Interviewer: The target is a putative oxidoreductase from Actinomycetes, possibly one domain of it: MMTVYDSALTMEETTLRDAMSRFATGVSVVTVGGEHTHGMTANAFTCVSLDPPLVLCCVARKATMHAAIEGARRFAVSVMGGDQERTARYFADKRRPRGRAQFDVVDWQPGPHTGAPLLSGALAWLECEVAQWHEGGDHTIFLGRVLGCRRGPDSPALLFYGSDFHQIR

The starting design is a 73-residue minibinder: SEFRRLMRKLIDFSLMGLPYSDVEDEDKEVQKLIEKLKKYAKEHGLDDPDSPEAKLIKKVIKKLRYNGFAVKQ

Co-folded model of the target and the binder:
């Protein structure tokens, strides 16, 4: 009989990063316009409520996006399609330009509610104002009231799983 | 061993999820870990380029760079 100590069946501890890599998510790019213009790829995003329409995004307190959202109190979310992996990698790359220059290499339109960049070709766009925020350890949970949302092309989603990007097939 | 401990830390960074993608100082922390790991390997005769240890370090650095970290080989 196998014991609880059998390494093939072991319940060895792992890190939170490793465990969370097993949780598949969609991929978004969070954007802010105006003085604080910035974009950041994120998967810590979810719908919270339909009425009132609320979403949340978790942003590291040391992230550039944290200061951008605090300053602007508004943000947009572009939901990435499977053909937008390059864009998703770009806004996750620490070597990318700062400020408005970040958006010189992508197609985008300013959002009608926020002025934040909406990335062309996304599956959907949401524009938000910050309703509340809460401390969550090394992150802030930004609760966003949805000012408007639109559906983009009906194409496969971009997924993040196993610390890498995938397409739905 | 100390090598195994440091390697596990480095591998954990290579599993970096998107919530940390915008943290500017993290590259410096990871670079220090890489340098510490290479120093330990040299001091203990584990730095032969064909060794499993050297190959693993190289592989993980490549993955980190692929995932957007500004770190040196």
């Amino acid at each position: 009989m196998m014991t609880v100590y059998d390494s093939a069946l072991t319940m060895e501890e792992t890190t939170l990063r490793d465990a969370m890599s097993r949780f598949a998510t969609g991929v978004s790019v969070v954007t802010v316009g105006g003085e604080h213009t910035h974009g950041m790829t994120a998967n810590a995003f979810t719908c919270v409520s339909l009425d009132p329409p609320l979403v949340l995004c978790c942003v590291a307190r040391k992230a550039t996006m944290h200061a951008a959202i605090e300053g602007a109190r508004r943000f947009a979310v572009s939901v990435m399609g499977g053909d937008q992996e390059r864009t998703a990698r770009y806004f996750a790359d620490k070597r990318r330009p700062r400020g408005r220059a970040q958006f010189d290499v992508v197609d985008w339109q300013p959002g009608p509610h926020t002025g934040a960049p909406l990335l062309s070709g996304a599956l959907a766009w949401l524009e938000c104002e910050v309703a509340q925020w809460h401390e969550g350890g090394d992150h802030t949970i930004f609760l966003g009231r949805v000012l408007g949302c639109r559906r983009g092309p009906d194409s496969p989603a971009l997924l993040f799983y196993g610390s890498d990007f995938h397409q739905i097939r | 061993s100390e090598f195994r401990r440091l390697m596990r830390k480095l591998i954990d960074f290579s599993l970096m999820g998107l919530p940390y993608s915008d943290v500017e100082d993290e590259d410096k922390e990871v670079q220090k870990l890489i340098e510490k790991l290479k120093k330990y390997a040299k001091e203990h005769g584990l730095d032969d380029p064909d060794s499993p240890e050297a190959k693993l370090i190289k592989k993980v650095i490549k993955k980190l760079r692929y995932n957007g970290f500004a770190v040196k080989q």

Where do they meet?

Designer: The binder loop around L18 to D22 lies across target T41, N43, T64, H139 and F160. The binder's second helix and tail approach a basic stretch, target K94, R95, R96 and R98. Every structure and outcome here comes from computation, and none from measurement.

Interviewer: Is D27->F + A70->V in the binder tolerated without loss of affinity?

Designer: No, predicted affinity is lost. In the parent sequence, meaning the best design so far, helical D27 rests against target K94 and tail residue A70 against target R95. The mutant has no reliable bound arrangement. Losing an acid near these bases or adding bulk could be responsible.

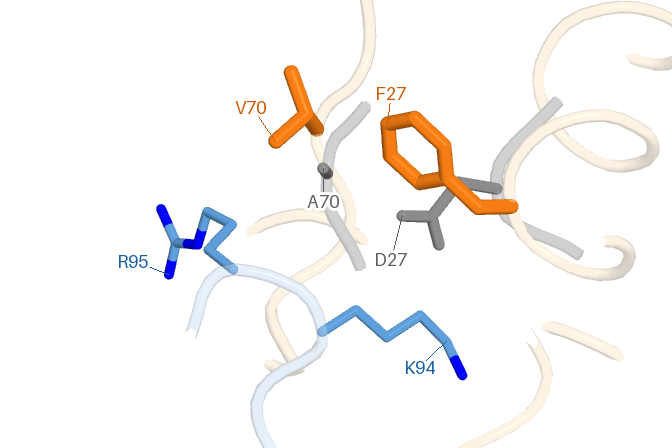
D27->F + A70->V, with old side chains gray, new ones orange, and target K94 and R95 blue. Only one of the repeated predictions is pictured each time, with dashes for its possible hydrogen bonds; the text counts only contacts that most of the models share.

Interviewer: Up, down, or flat: binding after G68->D?

Designer: Down, in the prediction. G68, in the binder's tail, makes a backbone-to-backbone hydrogen bond with target K94, and with aspartate the binder cannot be placed with confidence. An acid might seem suited to this basic region, but the backbone may need glycine's freedom.

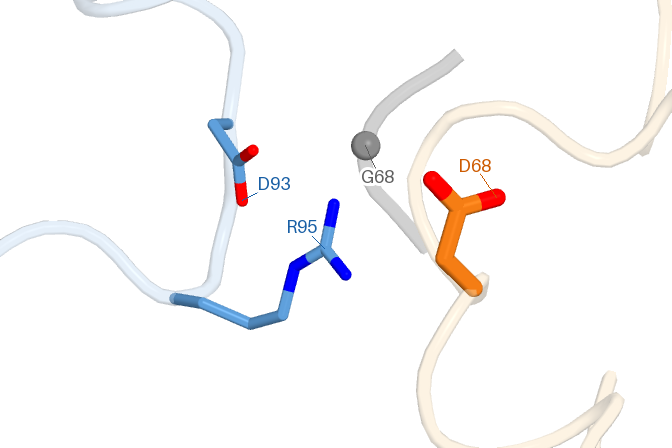
G68->D laid onto the parent sequence's pose, beside target D93 and R95.

Interviewer: Is the E26->Y + G68->E mutant a stronger binder?

Designer: No, it is predicted to be weaker. Binder E26, in the second helix, forms salt bridges with target R17 and K94. This mutant removes both that charge and the tail glycine, and its docking is too uncertain to show new contacts.

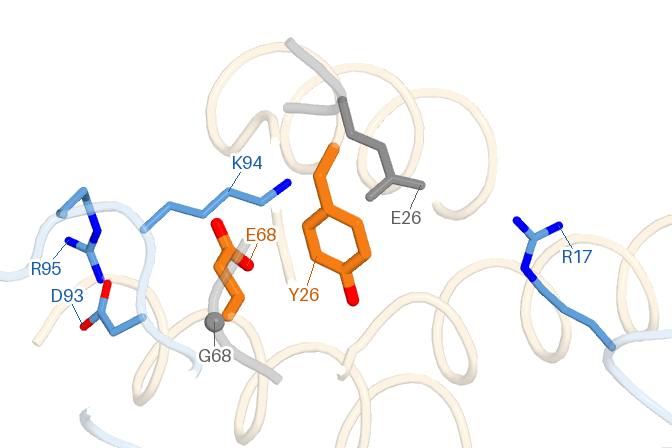
E26->Y + G68->E with target R17, D93, K94 and R95.

Interviewer: Does D27->T + F69->L strengthen the binder's hold?

Designer: No, modelled binding gets weaker. Binder D27 and the tail's F69 both lean on target K94. Their replacements may support that lysine less well, but no dependable complex emerges, and neither can be blamed alone.

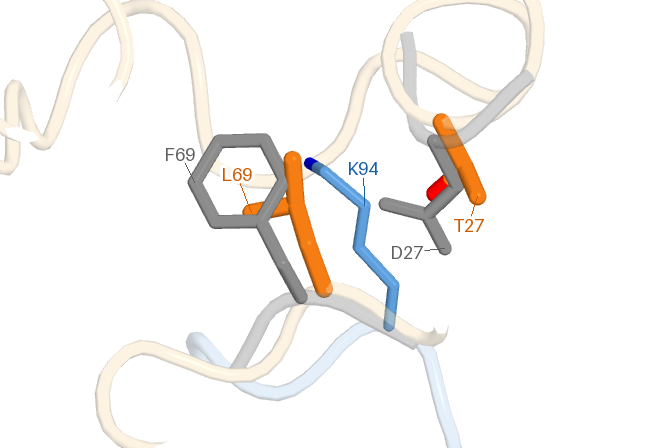
D27->T + F69->L around target K94.

Interviewer: Predict the direction in which L18->Q + E24->P shifts affinity.

Designer: Neither direction; predicted affinity is about unchanged, and the parent sequence stays. Binder L18 touches target V27, T41, A42, N43 and F160, while glutamine keeps only N43. Binder E24, in the second helix, hydrogen-bonds to target T64 and pairs with target R98, while proline just grazes target K62 and T64. The contacts don't explain why these losses cost so little.

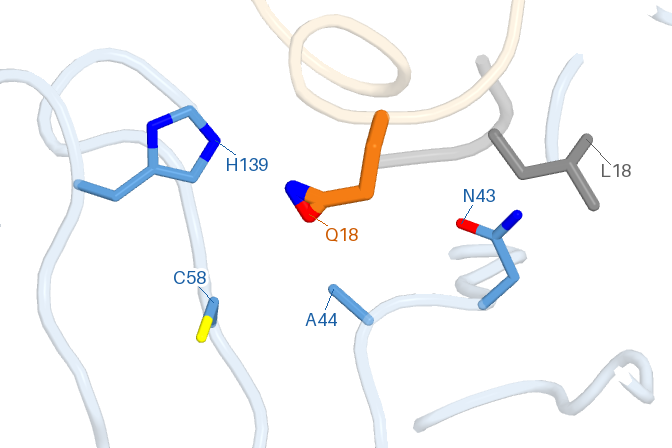
L18->Q, with the old binder laid onto the new pose, near target N43, A44, C58 and H139.

Interviewer: Does P19->Q + F69->Y cost us anything in binding?

Designer: No, it gains predicted binding and becomes the parent sequence. Binder Q19 keeps proline's backbone hydrogen bond to target H139, though not its packing, and binder Y69 lies against target K94 as phenylalanine does. Glutamine may let the loop relax, but the contacts show no clear cause, and the credit belongs to the pair.

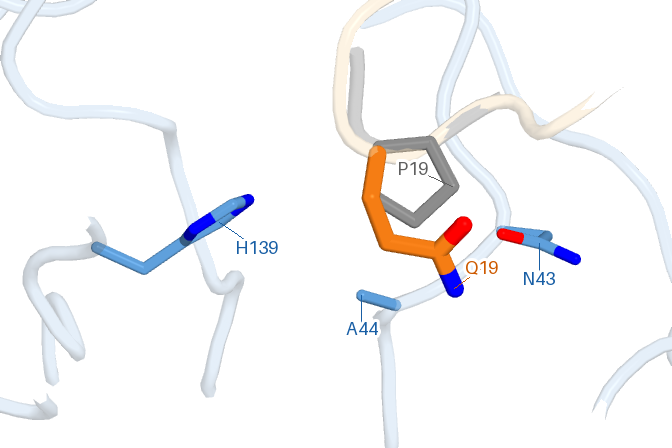
P19->Q beside target N43, A44 and H139.

Interviewer: Is E26->Y tolerated on its own?

Designer: No, computed affinity falls. The glutamate's salt bridges to target R17 and K94 vanish, and tyrosine only brushes target R17 and D138. Nearby contacts reshuffle, but a neutral ring apparently cannot stand in for the charge.

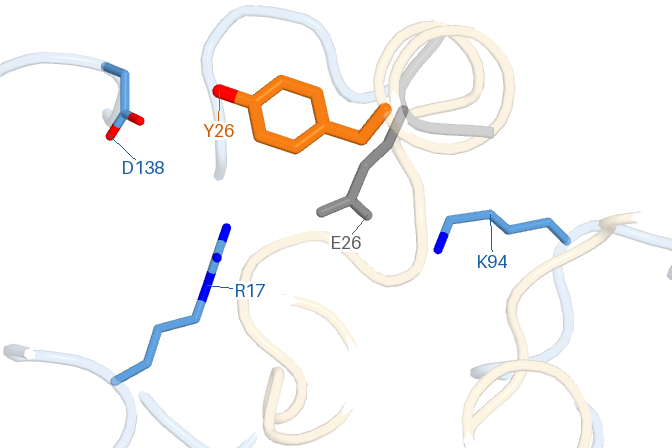
E26->Y among target R17, K94 and D138.

Interviewer: Up, down, or flat after G17->F?

Designer: Up, by a large predicted margin, and the substitution is carried forward. The binder's loop glycine hardly reaches target R17, whereas phenylalanine packs against target R17 and M20. Methionine and the hydrocarbon stem of arginine plausibly offer the ring a surface to bury. Binder Q19 also gains packing with target A44 and another hydrogen bond to target H139, although binder D12 loses contacts with target T15 and R17.

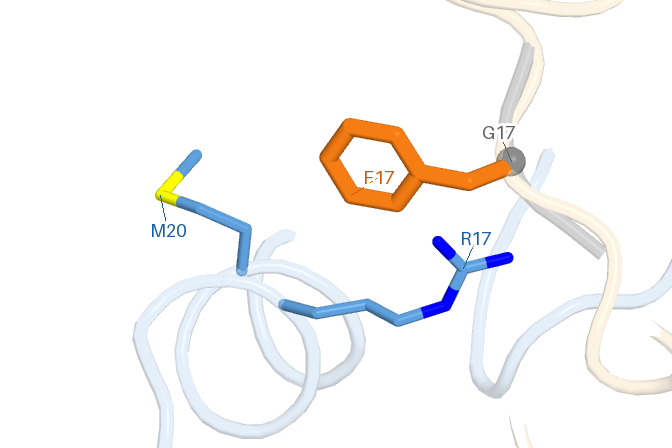
G17->F beside target R17 and M20.

Interviewer: Is the Y20->F mutant a stronger binder?

Designer: No, it is expected to be weaker. In the binder's loop, either ring sits against target D138 and H139, but only tyrosine has a hydroxyl to hydrogen-bond with that aspartate. That bond seems worth more than the added contact with target A60 and a regained salt bridge between binder E26 and target R17.

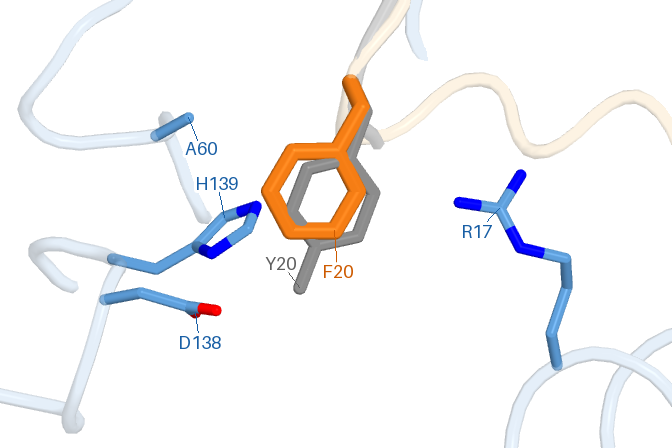
Y20->F with target R17, A60, D138 and H139.

Interviewer: Does E26->G strengthen the hold on the target?

Designer: No, predicted binding gets far weaker. In the current parent sequence, E26 lies along target K94 and pairs with its charge, while glycine makes no lasting contact. Glycine may also loosen the binder's second helix.

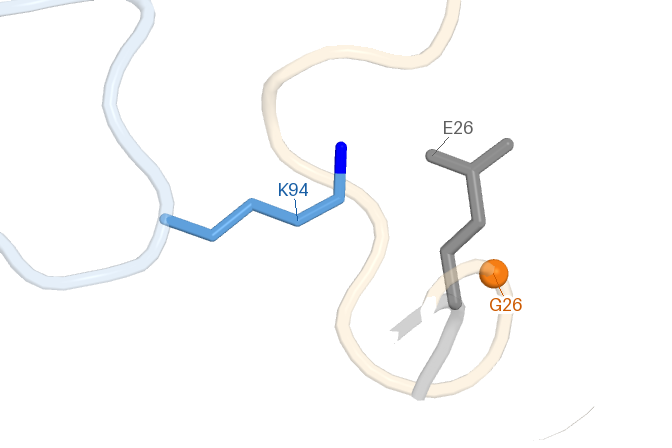
E26->G beside target K94.

Interviewer: Which way would you predict Y20->E shifts affinity?

Designer: Downward; modelled affinity drops sharply. Glutamate keeps the backbone bond to target K94 and finds a salt bridge with target R17, but gives up tyrosine's contacts with target D138 and H139. Binder F17 also leaves target M20, and binder Q19 loses a hydrogen bond to target H139. The ring probably helps seat the whole loop.

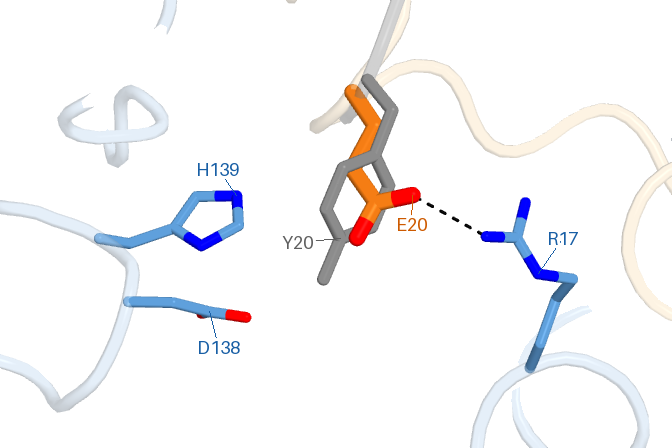
Y20->E with target R17, D138 and H139.

Interviewer: Does Q19->I cost us anything?

Designer: Yes, predicted binding is lost. Isoleucine preserves the packing against target A44 and H139 and the backbone bond to that histidine. It cannot make glutamine's side-chain hydrogen bond there, which is the likely cost.

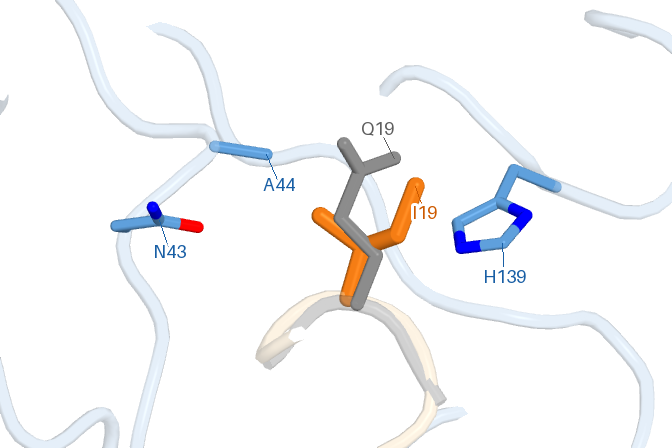
Q19->I near target N43, A44 and H139.

Interviewer: Is G68->E alone tolerated without loss of affinity?

Designer: No, the computed loss is large. Glutamate gains a salt bridge with target R95, but glycine's backbone bond to target K94 goes. So do the backbone bonds from binder Y20 and S21 to target K94, and from binder R65 to target R95. As with aspartate, a side chain here seems to disturb the fit.

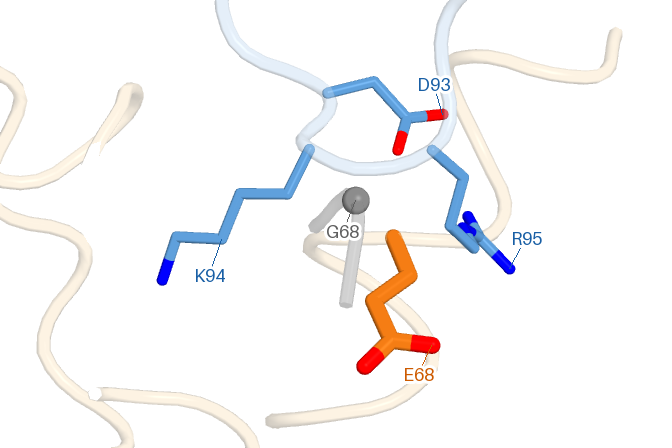
G68->E beside target D93, K94 and R95.

Interviewer: Up, down, or flat: binding after F13->G + Y66->Q?

Designer: Far down, by prediction. Binder F13, in the first helix, only skims target R17, and glycine makes a backbone bond to it. Binder Y66, in the third helix, rests on target R89, which glutamine scarcely reaches. Packing also disappears between binder F17 and target M20, and between binder Y20 and target D138. Either removed ring might help maintain the binder's shape, but their effects cannot be separated.

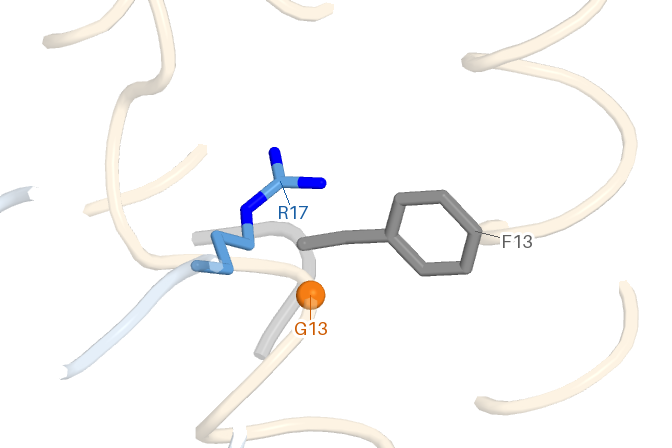
F13->G beside target R17.

Interviewer: Is the D27->S mutant a stronger binder?

Designer: Yes, it is predicted to be stronger, and it becomes the parent sequence. Aspartate packs against target K94 and serine makes only a glancing touch, so the contacts don't explain the gain. A smaller residue may give the lysine room. That would fit the losses with phenylalanine and threonine, though each comes with a second substitution.

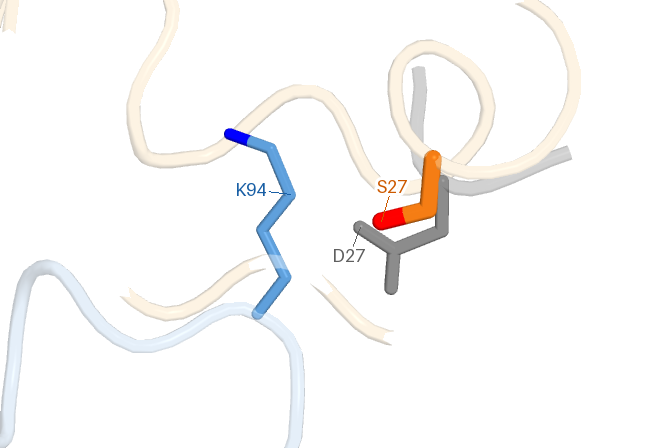
D27->S beside target K94.

Interviewer: Which design is best overall?

Designer: The one carrying G17->F + P19->Q + D27->S + F69->Y, with a confidently modelled interface and far better predicted binding than the start: SEFRRLMRKLIDFSLMFLQYSDVEDESKEVQKLIEKLKKYAKEHGLDDPDSPEAKLIKKVIKKLRYNGYAVKQ

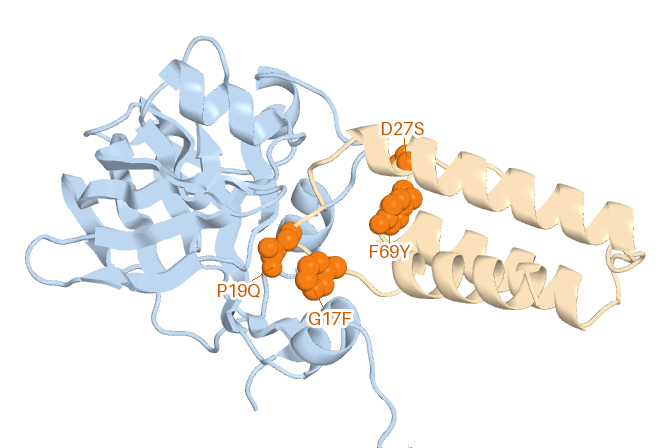
The final complex, with the target pale blue, the binder pale orange, and side chains that differ from the start as orange spheres.

Interviewer: What does this target want from a binder?

Designer: The predictions favor a loop combining packing with side-chain hydrogen bonds: an aromatic at binder position 17 against target R17 and M20, glutamine at 19 for target H139, and tyrosine at 20 for target D138. Binder S21 and D22 add a polar network, though no mutant tests them, and binder L18 and E24 tolerate at least one joint replacement.

Around target K94, they favor glutamate at binder position 26, a small serine at 27 and glycine at 68. Keeping aromatics at binder positions 13, 66 and 69 looks prudent, on the evidence of paired substitutions only. They argue against removing the charge at 26, stripping the hydrogen-bonding groups at 19 or 20, and placing an acid at 20 or 68, even when it gains a salt bridge.